# Mutations in a minibinder against a Micrococcaceae acyl-CoA thioester hydrolase

Target, acyl-CoA thioester hydrolase from Micrococcaceae: MAKSPLTTNAPPEPAGARADPSGVRLRTQVPLRWGDMDAYGHINNVEVLRLLEEARIRAFGAPAHTGSPVGEPLAPLFNELPRHAQALVIEHRVRYLASLEYRDVPAQIDVWVTQLKGAGLTLAYEIRDGVDGTRCVIAETQLAFFDTEAHRLLRLSTQQREQAAAHQDQSPFRGA

Starting minibinder: SFDLEDFVLAALAQLNNDQPEPIEEFRIRTDIVEDPDGDVYVIVDIEYRPAGEDRYRQFVFLFR

All structures and binding effects described here were computed, and none was measured.

(1) The L12F/E25Q/F26W mutant was predicted to bind far more weakly than the starting design. Originally, the binder's helical L12 packed against target V46 and L49. On the binder's first strand, E25 formed salt bridges with target R93 and R95, while F26 paired its backbone with target V94 and packed against V94 and Y96. The mutant had no reliable pose. Larger side chains or the lost charge may have been responsible, but their effects could not be separated.

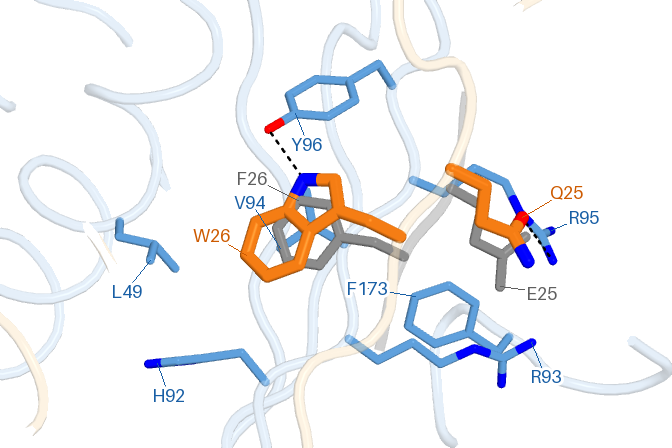
Binder mutations F26W and E25Q near target R93, V94, R95 and Y96, with old side chains gray, new ones orange and target residues blue. Here and below, any dashes link polar atoms that lie close in one sampled model; the text goes by what most predictions agree on, which may be fewer bonds.

(2) E25V/F26K/R27Q produced much looser predicted binding than the starting design, and again no dependable pose emerged. The mutations removed the acid facing target R93 and R95, put a charge in place of the binder's F26 ring, and neutralized binder R27, which had formed a salt bridge with target E91. Together they probably spoiled the match between the paired strands.

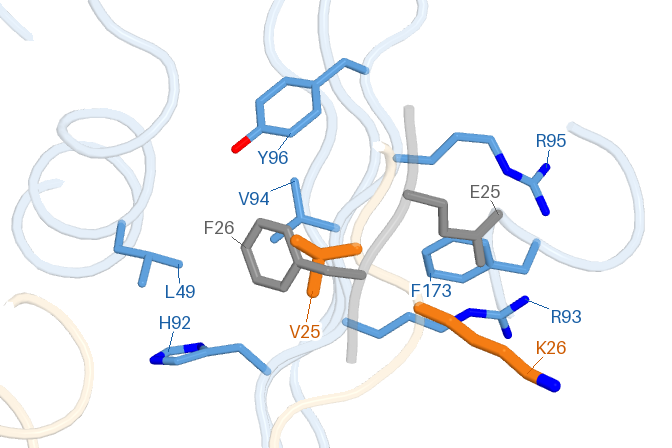
F26K and E25V near target R93, V94, R95 and Y96, with the mutant laid onto the earlier design's pose.

(3) The binder was altered by L9M/E24Q/F61A, and its predicted grip on the target tightened. In the helix, L9 had packed against target L49 and R50, whereas the longer, flexible M9 also reached V46 and E47. Binder Q24 kept the backbone hydrogen bond to target Y96, and position 61, on the third strand, made no lasting contact in either form. The wider packing was a plausible cause, although no mutation was isolated. All three were carried forward in what became the best design so far.

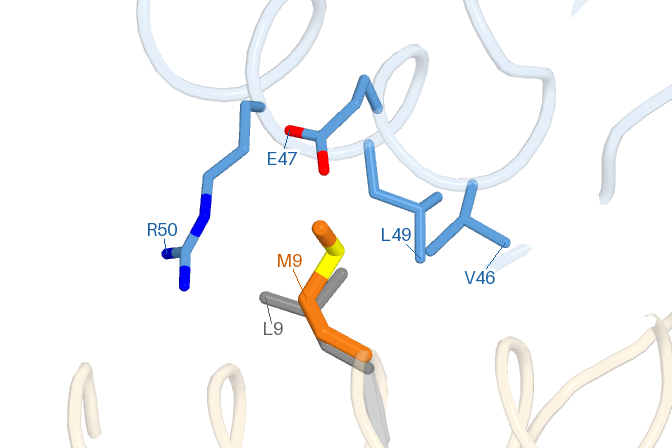
L9M beside target V46, E47, L49 and R50.

(4) N16D was likely neutral for predicted binding relative to the best design so far, and was not kept. The binder's helical N16 had only grazed target N45 and V46, and the aspartate grazed V46 alone. So marginal a contact apparently tolerated a negative charge.

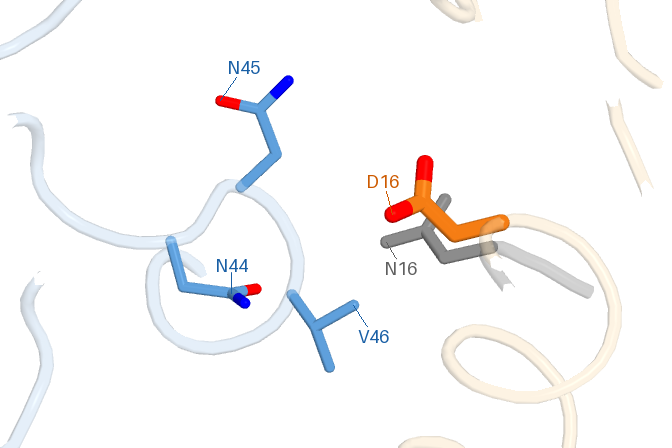
N16D near target N44, N45 and V46.

(5) L4F left predicted binding essentially unaffected and was not adopted. L4, in the binder's N-terminal loop, had no regular contact with the target, while the phenylalanine packed against target L88. Binder F2 also gained a backbone hydrogen bond to target E53 and packing against R56 and I57, but binder E5 stopped packing against target H92. These gains and losses may have offset each other.

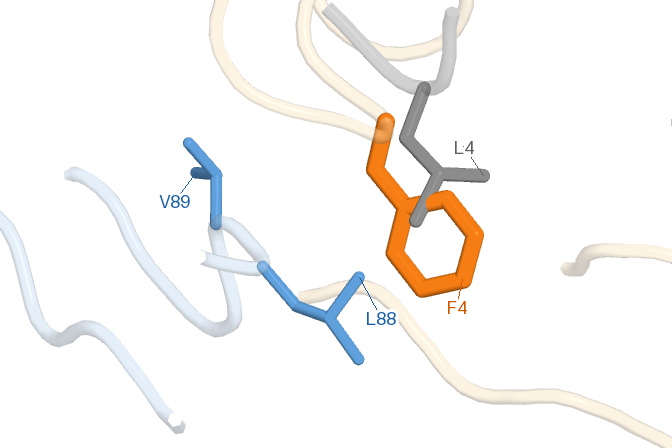
L4F near target L88 and V89.

(6) F2V greatly destabilized the modelled complex. Neither residue at this loop position touched the target consistently, so direct contacts did not explain the result. Elsewhere, binder E5 lost both its hydrogen bond and its packing with target H92, although binder F26 gained packing against target L49. The aromatic ring may have helped position the start of the helix.

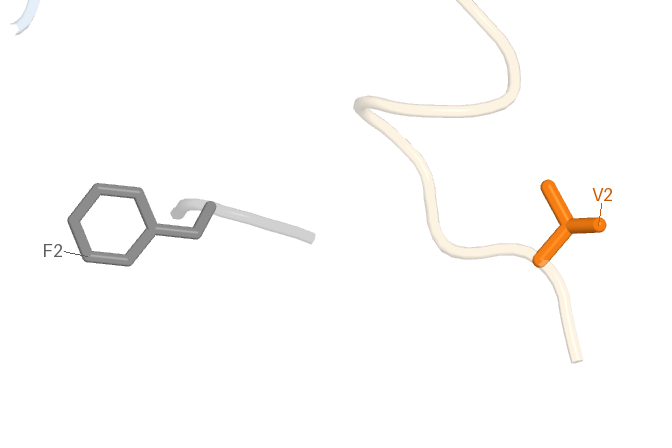
F2V, with the old binder laid onto the new pose and no target residue close enough to be drawn.

(7) The F2L/D6E/R49K mutant was predicted to be a far weaker binder than the best design so far. Binder position 2 remained out of steady contact, and the helix lost the salt bridge from D6 to target R50. On the binder's second strand, R49K removed a close approach to the like-charged target R95, which would ordinarily help. However, binder E5 lost its salt bridge to target R56 and its hold on H92, again suggesting a disturbance at the start of the helix.

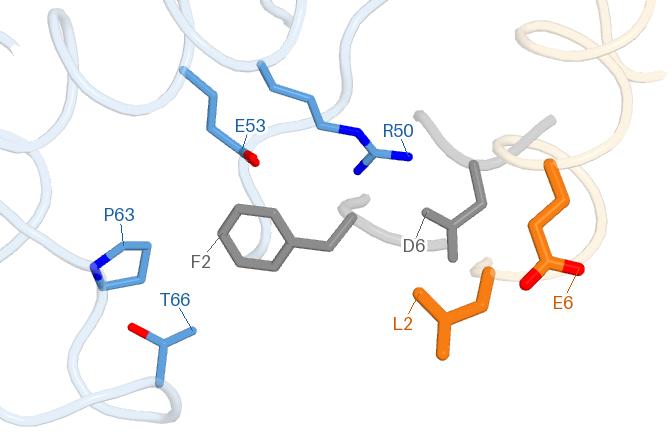
D6E and F2L, shown with target R50, E53, P63 and T66.

(8) M9N produced looser predicted binding than the best design so far. Methionine had packed against target V46, E47, L49 and R50, but asparagine only brushed L49 and R50. The salt bridge from binder D6 to target R50 also disappeared, while binder F26 gained contact with target L49. A short, polar side chain seemed poorly suited to a surface that leucine and methionine had both packed against.

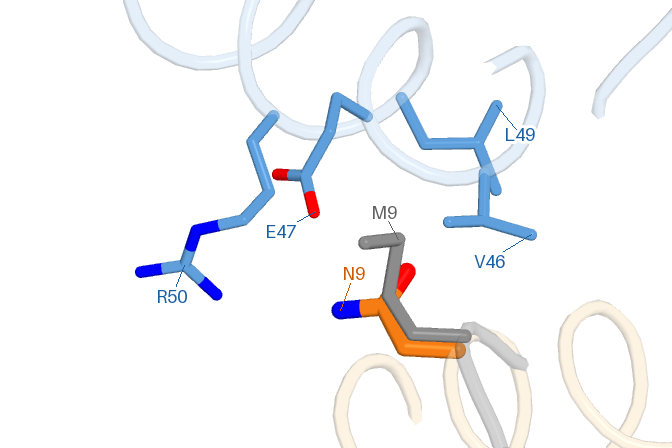
M9N beside target V46, E47, L49 and R50.

(9) The binder was altered by Q58E, and its predicted grip stayed about as it was. This third-strand position made no persistent contact with the target as either glutamine or glutamate, so the new charge had no evident partner. The mutation was not retained.

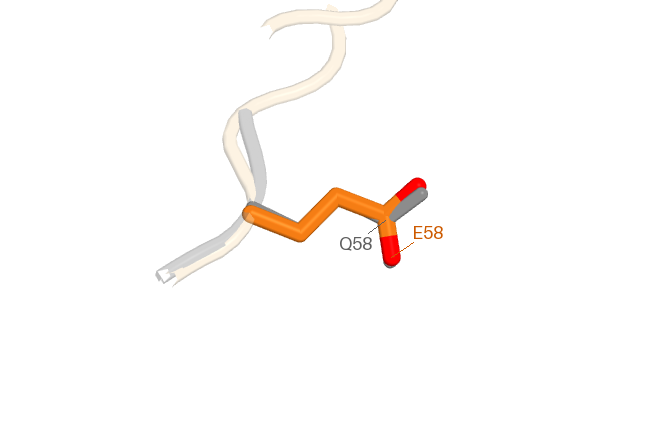
Q58E, with no target residue close enough to be drawn.

(10) F2L alone was predicted to be highly detrimental to binding. Like phenylalanine, leucine made no steady contact, yet binder E5 lost its interactions with target R56 and H92, while binder F26 gained packing against target L49. F2L was therefore sufficient for a loss like that of mutant 7. Since valine had also fared badly, hydrophobicity alone seemed insufficient here, and the ring's size or shape probably mattered indirectly.

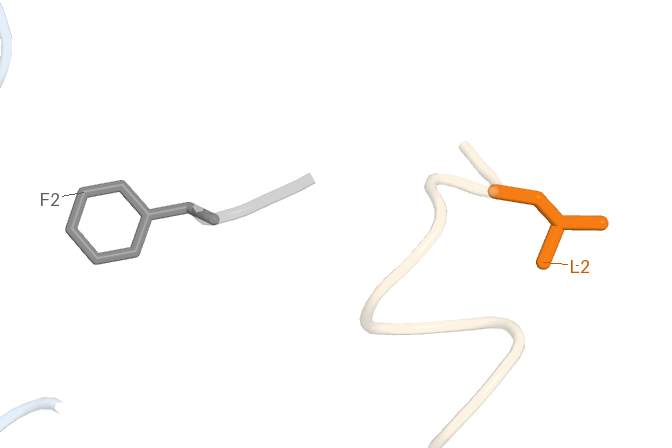
F2L, with the old binder laid onto the new pose and no target residue close enough to be drawn.

(11) L12I gave poorer predicted binding than the best design so far. In that design L12 packed against target V46, and isoleucine reached L49 as well. Binder N16 gained a hydrogen bond to target N45, but binder E5 lost its salt bridge to target R56. The added contacts thus brought no benefit, perhaps because a β-branched residue suits a helix less well than leucine does.

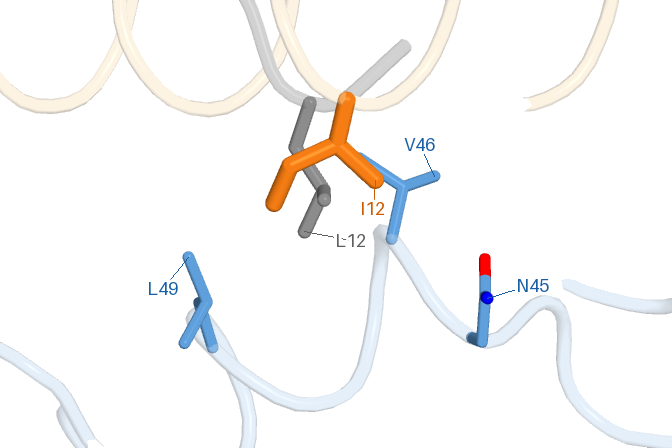
L12I near target N45, V46 and L49.

(12) T30A stabilized the modelled complex and was carried forward in the new best design so far. On the binder's first strand, threonine had hydrogen-bonded to the backbone of target V89, whereas alanine merely brushed target I90. The contacts did not account for the gain. A smaller side chain may have let the strands settle together more easily, or avoided the cost of stripping water from a hydroxyl group.

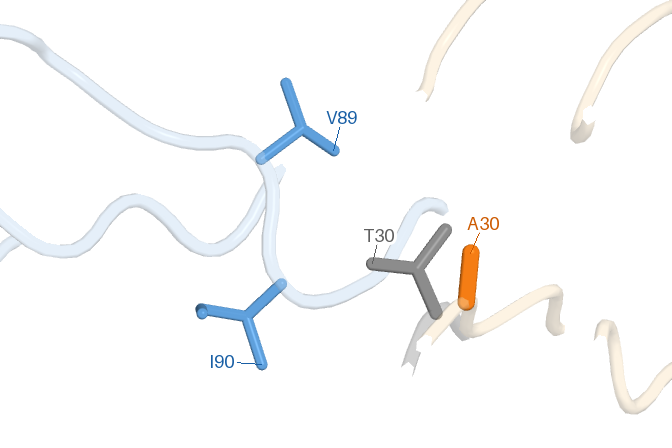
T30A beside target V89 and I90.

(13) The L12V/E25L/F26I mutant was predicted to bind far more weakly than the best design so far, and could not be placed reliably on the target. It shortened the helix side chain facing target V46 and L49, removed the acid facing R93 and R95, and replaced the ring against V94 and Y96. Three hydrophobic replacements apparently could not stand in for that combination of shape and charge.

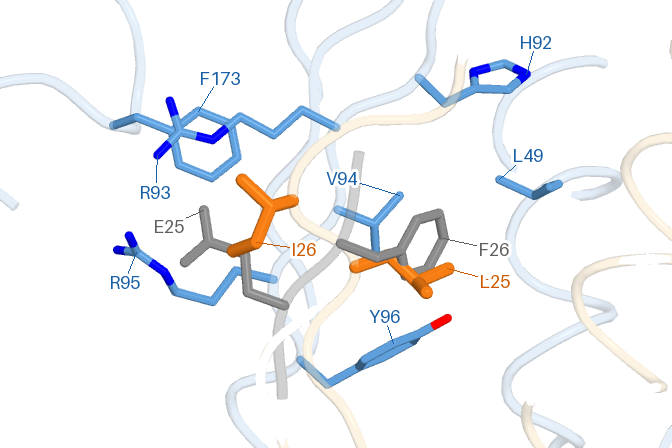
F26I and E25L near target R93, V94, R95 and Y96, with the mutant laid onto the earlier design's pose.

(14) E25R/F26M/R29Q produced much looser predicted binding, with no trustworthy pose. E25R put a positive charge where the binder had faced target R93 and R95, and repulsion was a plausible consequence. The mutant also lacked the F26 ring and the arginine at position 29 that had formed a salt bridge with target E91, so no single cause could be assigned.

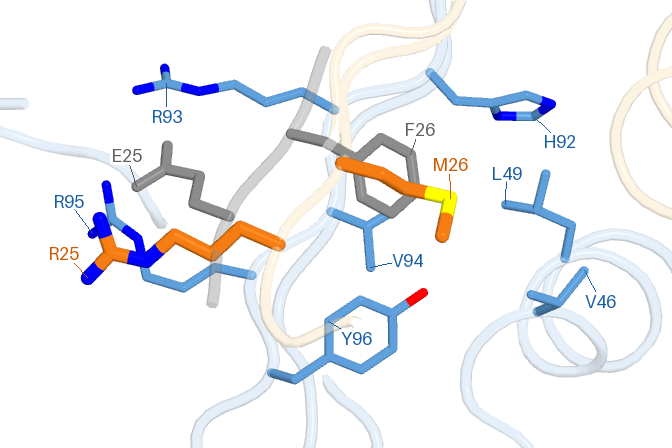
F26M and E25R, shown with target L49, R93, V94, R95 and Y96.

(15) The binder was altered by F2V/R27Q/R29Y, and its predicted grip loosened greatly. Binder R27 and R29 had both formed salt bridges with target E91. Q27 offered it a neutral hydrogen bond and still packed against target R93, while Y29 packed against target I90 instead. Position 2 lost a faint contact with target Q86. Weaker charge pairing may have contributed, but F2V had already been very damaging alone.

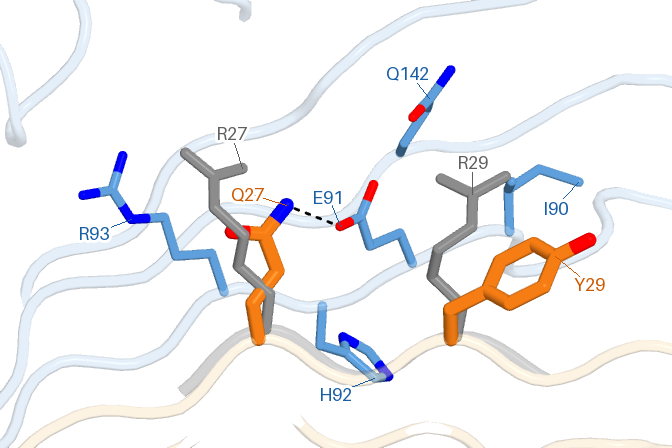
R27Q and R29Y near target I90, E91, H92 and R93.

(16) E5Q/I23L/R27N was likely very detrimental to predicted binding. Binder Q5 kept the hydrogen bond to target H92 and added one to the backbone of L49, but lost the packing against V89 and H92. Loop position 23 grazed target Y96 both before and after. Binder N27 still packed against target R93 but traded the salt bridge with E91 for a hydrogen bond. Neutral amides seemed poor substitutes for the charged residues, although neither was tested alone.

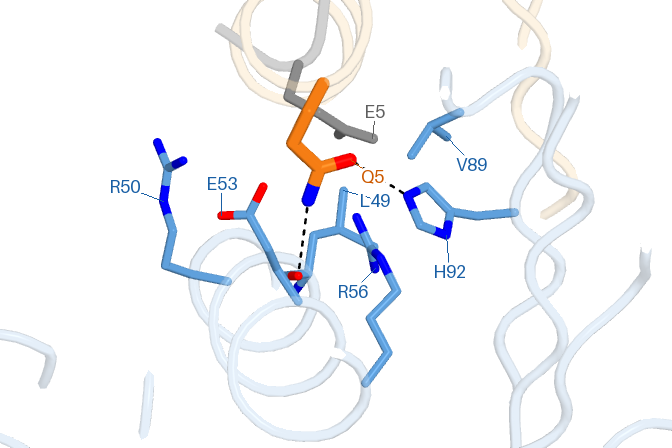
E5Q among target L49, R50, E53, R56, V89 and H92.

(17) D6E left predicted binding about the same as that of the best design so far, and was not kept. The longer glutamate lost the salt bridge that binder D6 had made with target R50. That bridge therefore appeared dispensable, which supported F2L as the main liability in mutant 7.

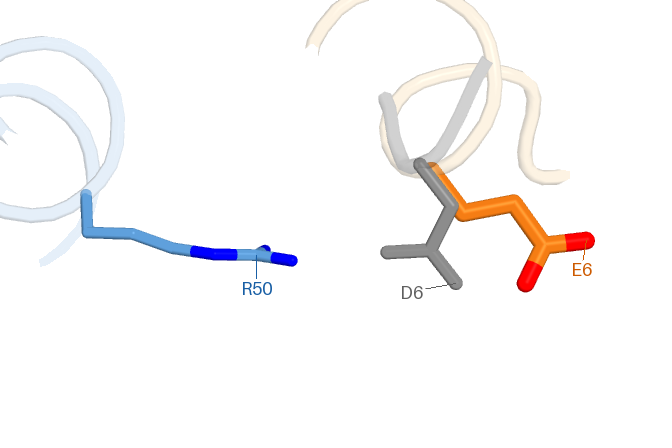
D6E near target R50.

(18) S1V/E5R/E25Q strongly destabilized the modelled complex. Binder V1 packed against target Q86, where serine had made no lasting contact. Binder R5 formed a salt bridge with target E53 but abandoned V89 and H92. Binder Q25 still packed against target R95 and hydrogen-bonded to it, without the salt bridges to R93 and R95. The new contacts apparently did not compensate for losing the acidic residues, whose separate contributions remained unresolved.

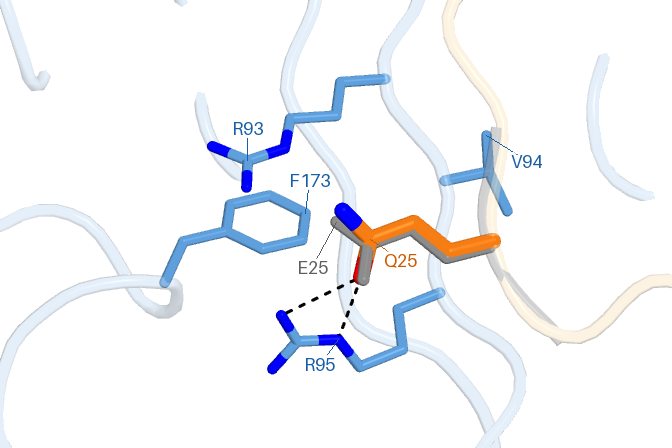
E25Q near target R93, V94, R95 and F173.

(19) The N16Q mutant was no different in predicted binding from the best design so far, and was not adopted. Asparagine had lightly touched target V46, and the longer glutamine hydrogen-bonded to target N44. As with N16D, changing this peripheral polar residue mattered little, perhaps because water competes well for such hydrogen bonds.

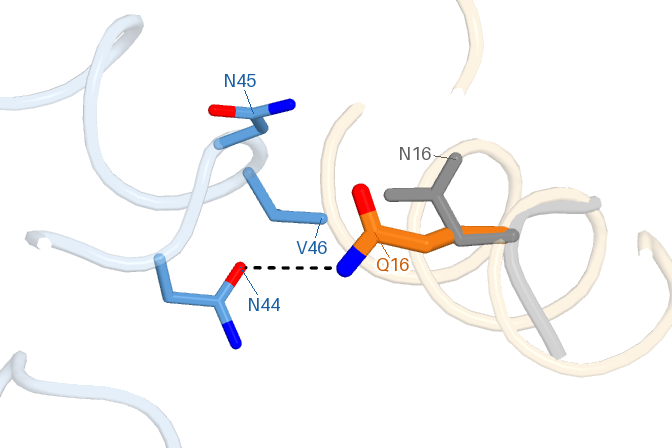
N16Q near target N44, N45 and V46.

The best design overall was mutant 12, which carried L9M/E24Q/T30A/F61A. It was predicted to bind better than the starting design, and its interface was modelled with confidence.

Final sequence: SFDLEDFVMAALAQLNNDQPEPIQEFRIRADIVEDPDGDVYVIVDIEYRPAGEDRYRQFVALFR

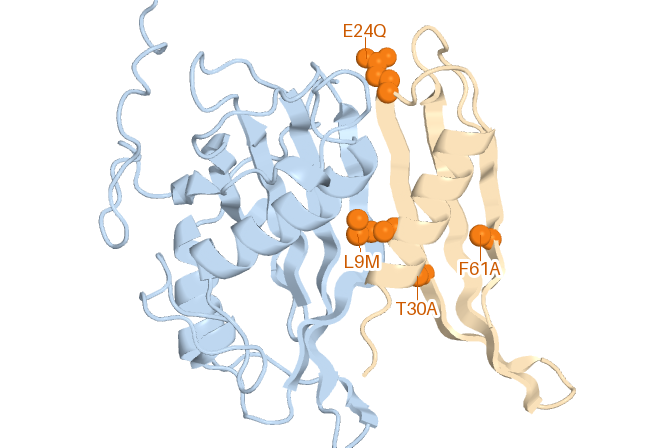
The whole final complex, with the target pale blue, the binder pale orange and side chains that differ from the start as orange spheres.

On this target, the predictions favored a binder strand whose backbone paired, at positions 24, 26 and 28, with target Y96, V94 and H92. Along it they favored complementary charges, with glutamate at 25 facing target R93 and R95 and arginines at 27 and 29 facing E91. Phenylalanine at 26 and isoleucine at 28 supplied packing, and alanine was preferred to threonine at 30. The evidence for positions 25, 26, 27 and 29 came only from combined mutations, and position 28 was never varied.

In the binder's helix, the predictions favored methionine at 9 and leucine at 12 against the target patch around V46 and L49. They also favored keeping glutamate at 5 against target V89 and H92, although it too was changed only in combination. Phenylalanine at 2 was strongly preferred despite little direct contact, whereas positions 4, 6, 16 and 58 tolerated the single mutations tried. The changes to avoid, according to the predictions, were an aliphatic residue at 2, a short polar one at 9, β-branching at 12, and combinations that replaced the F26 ring or removed the strand's charge pairs.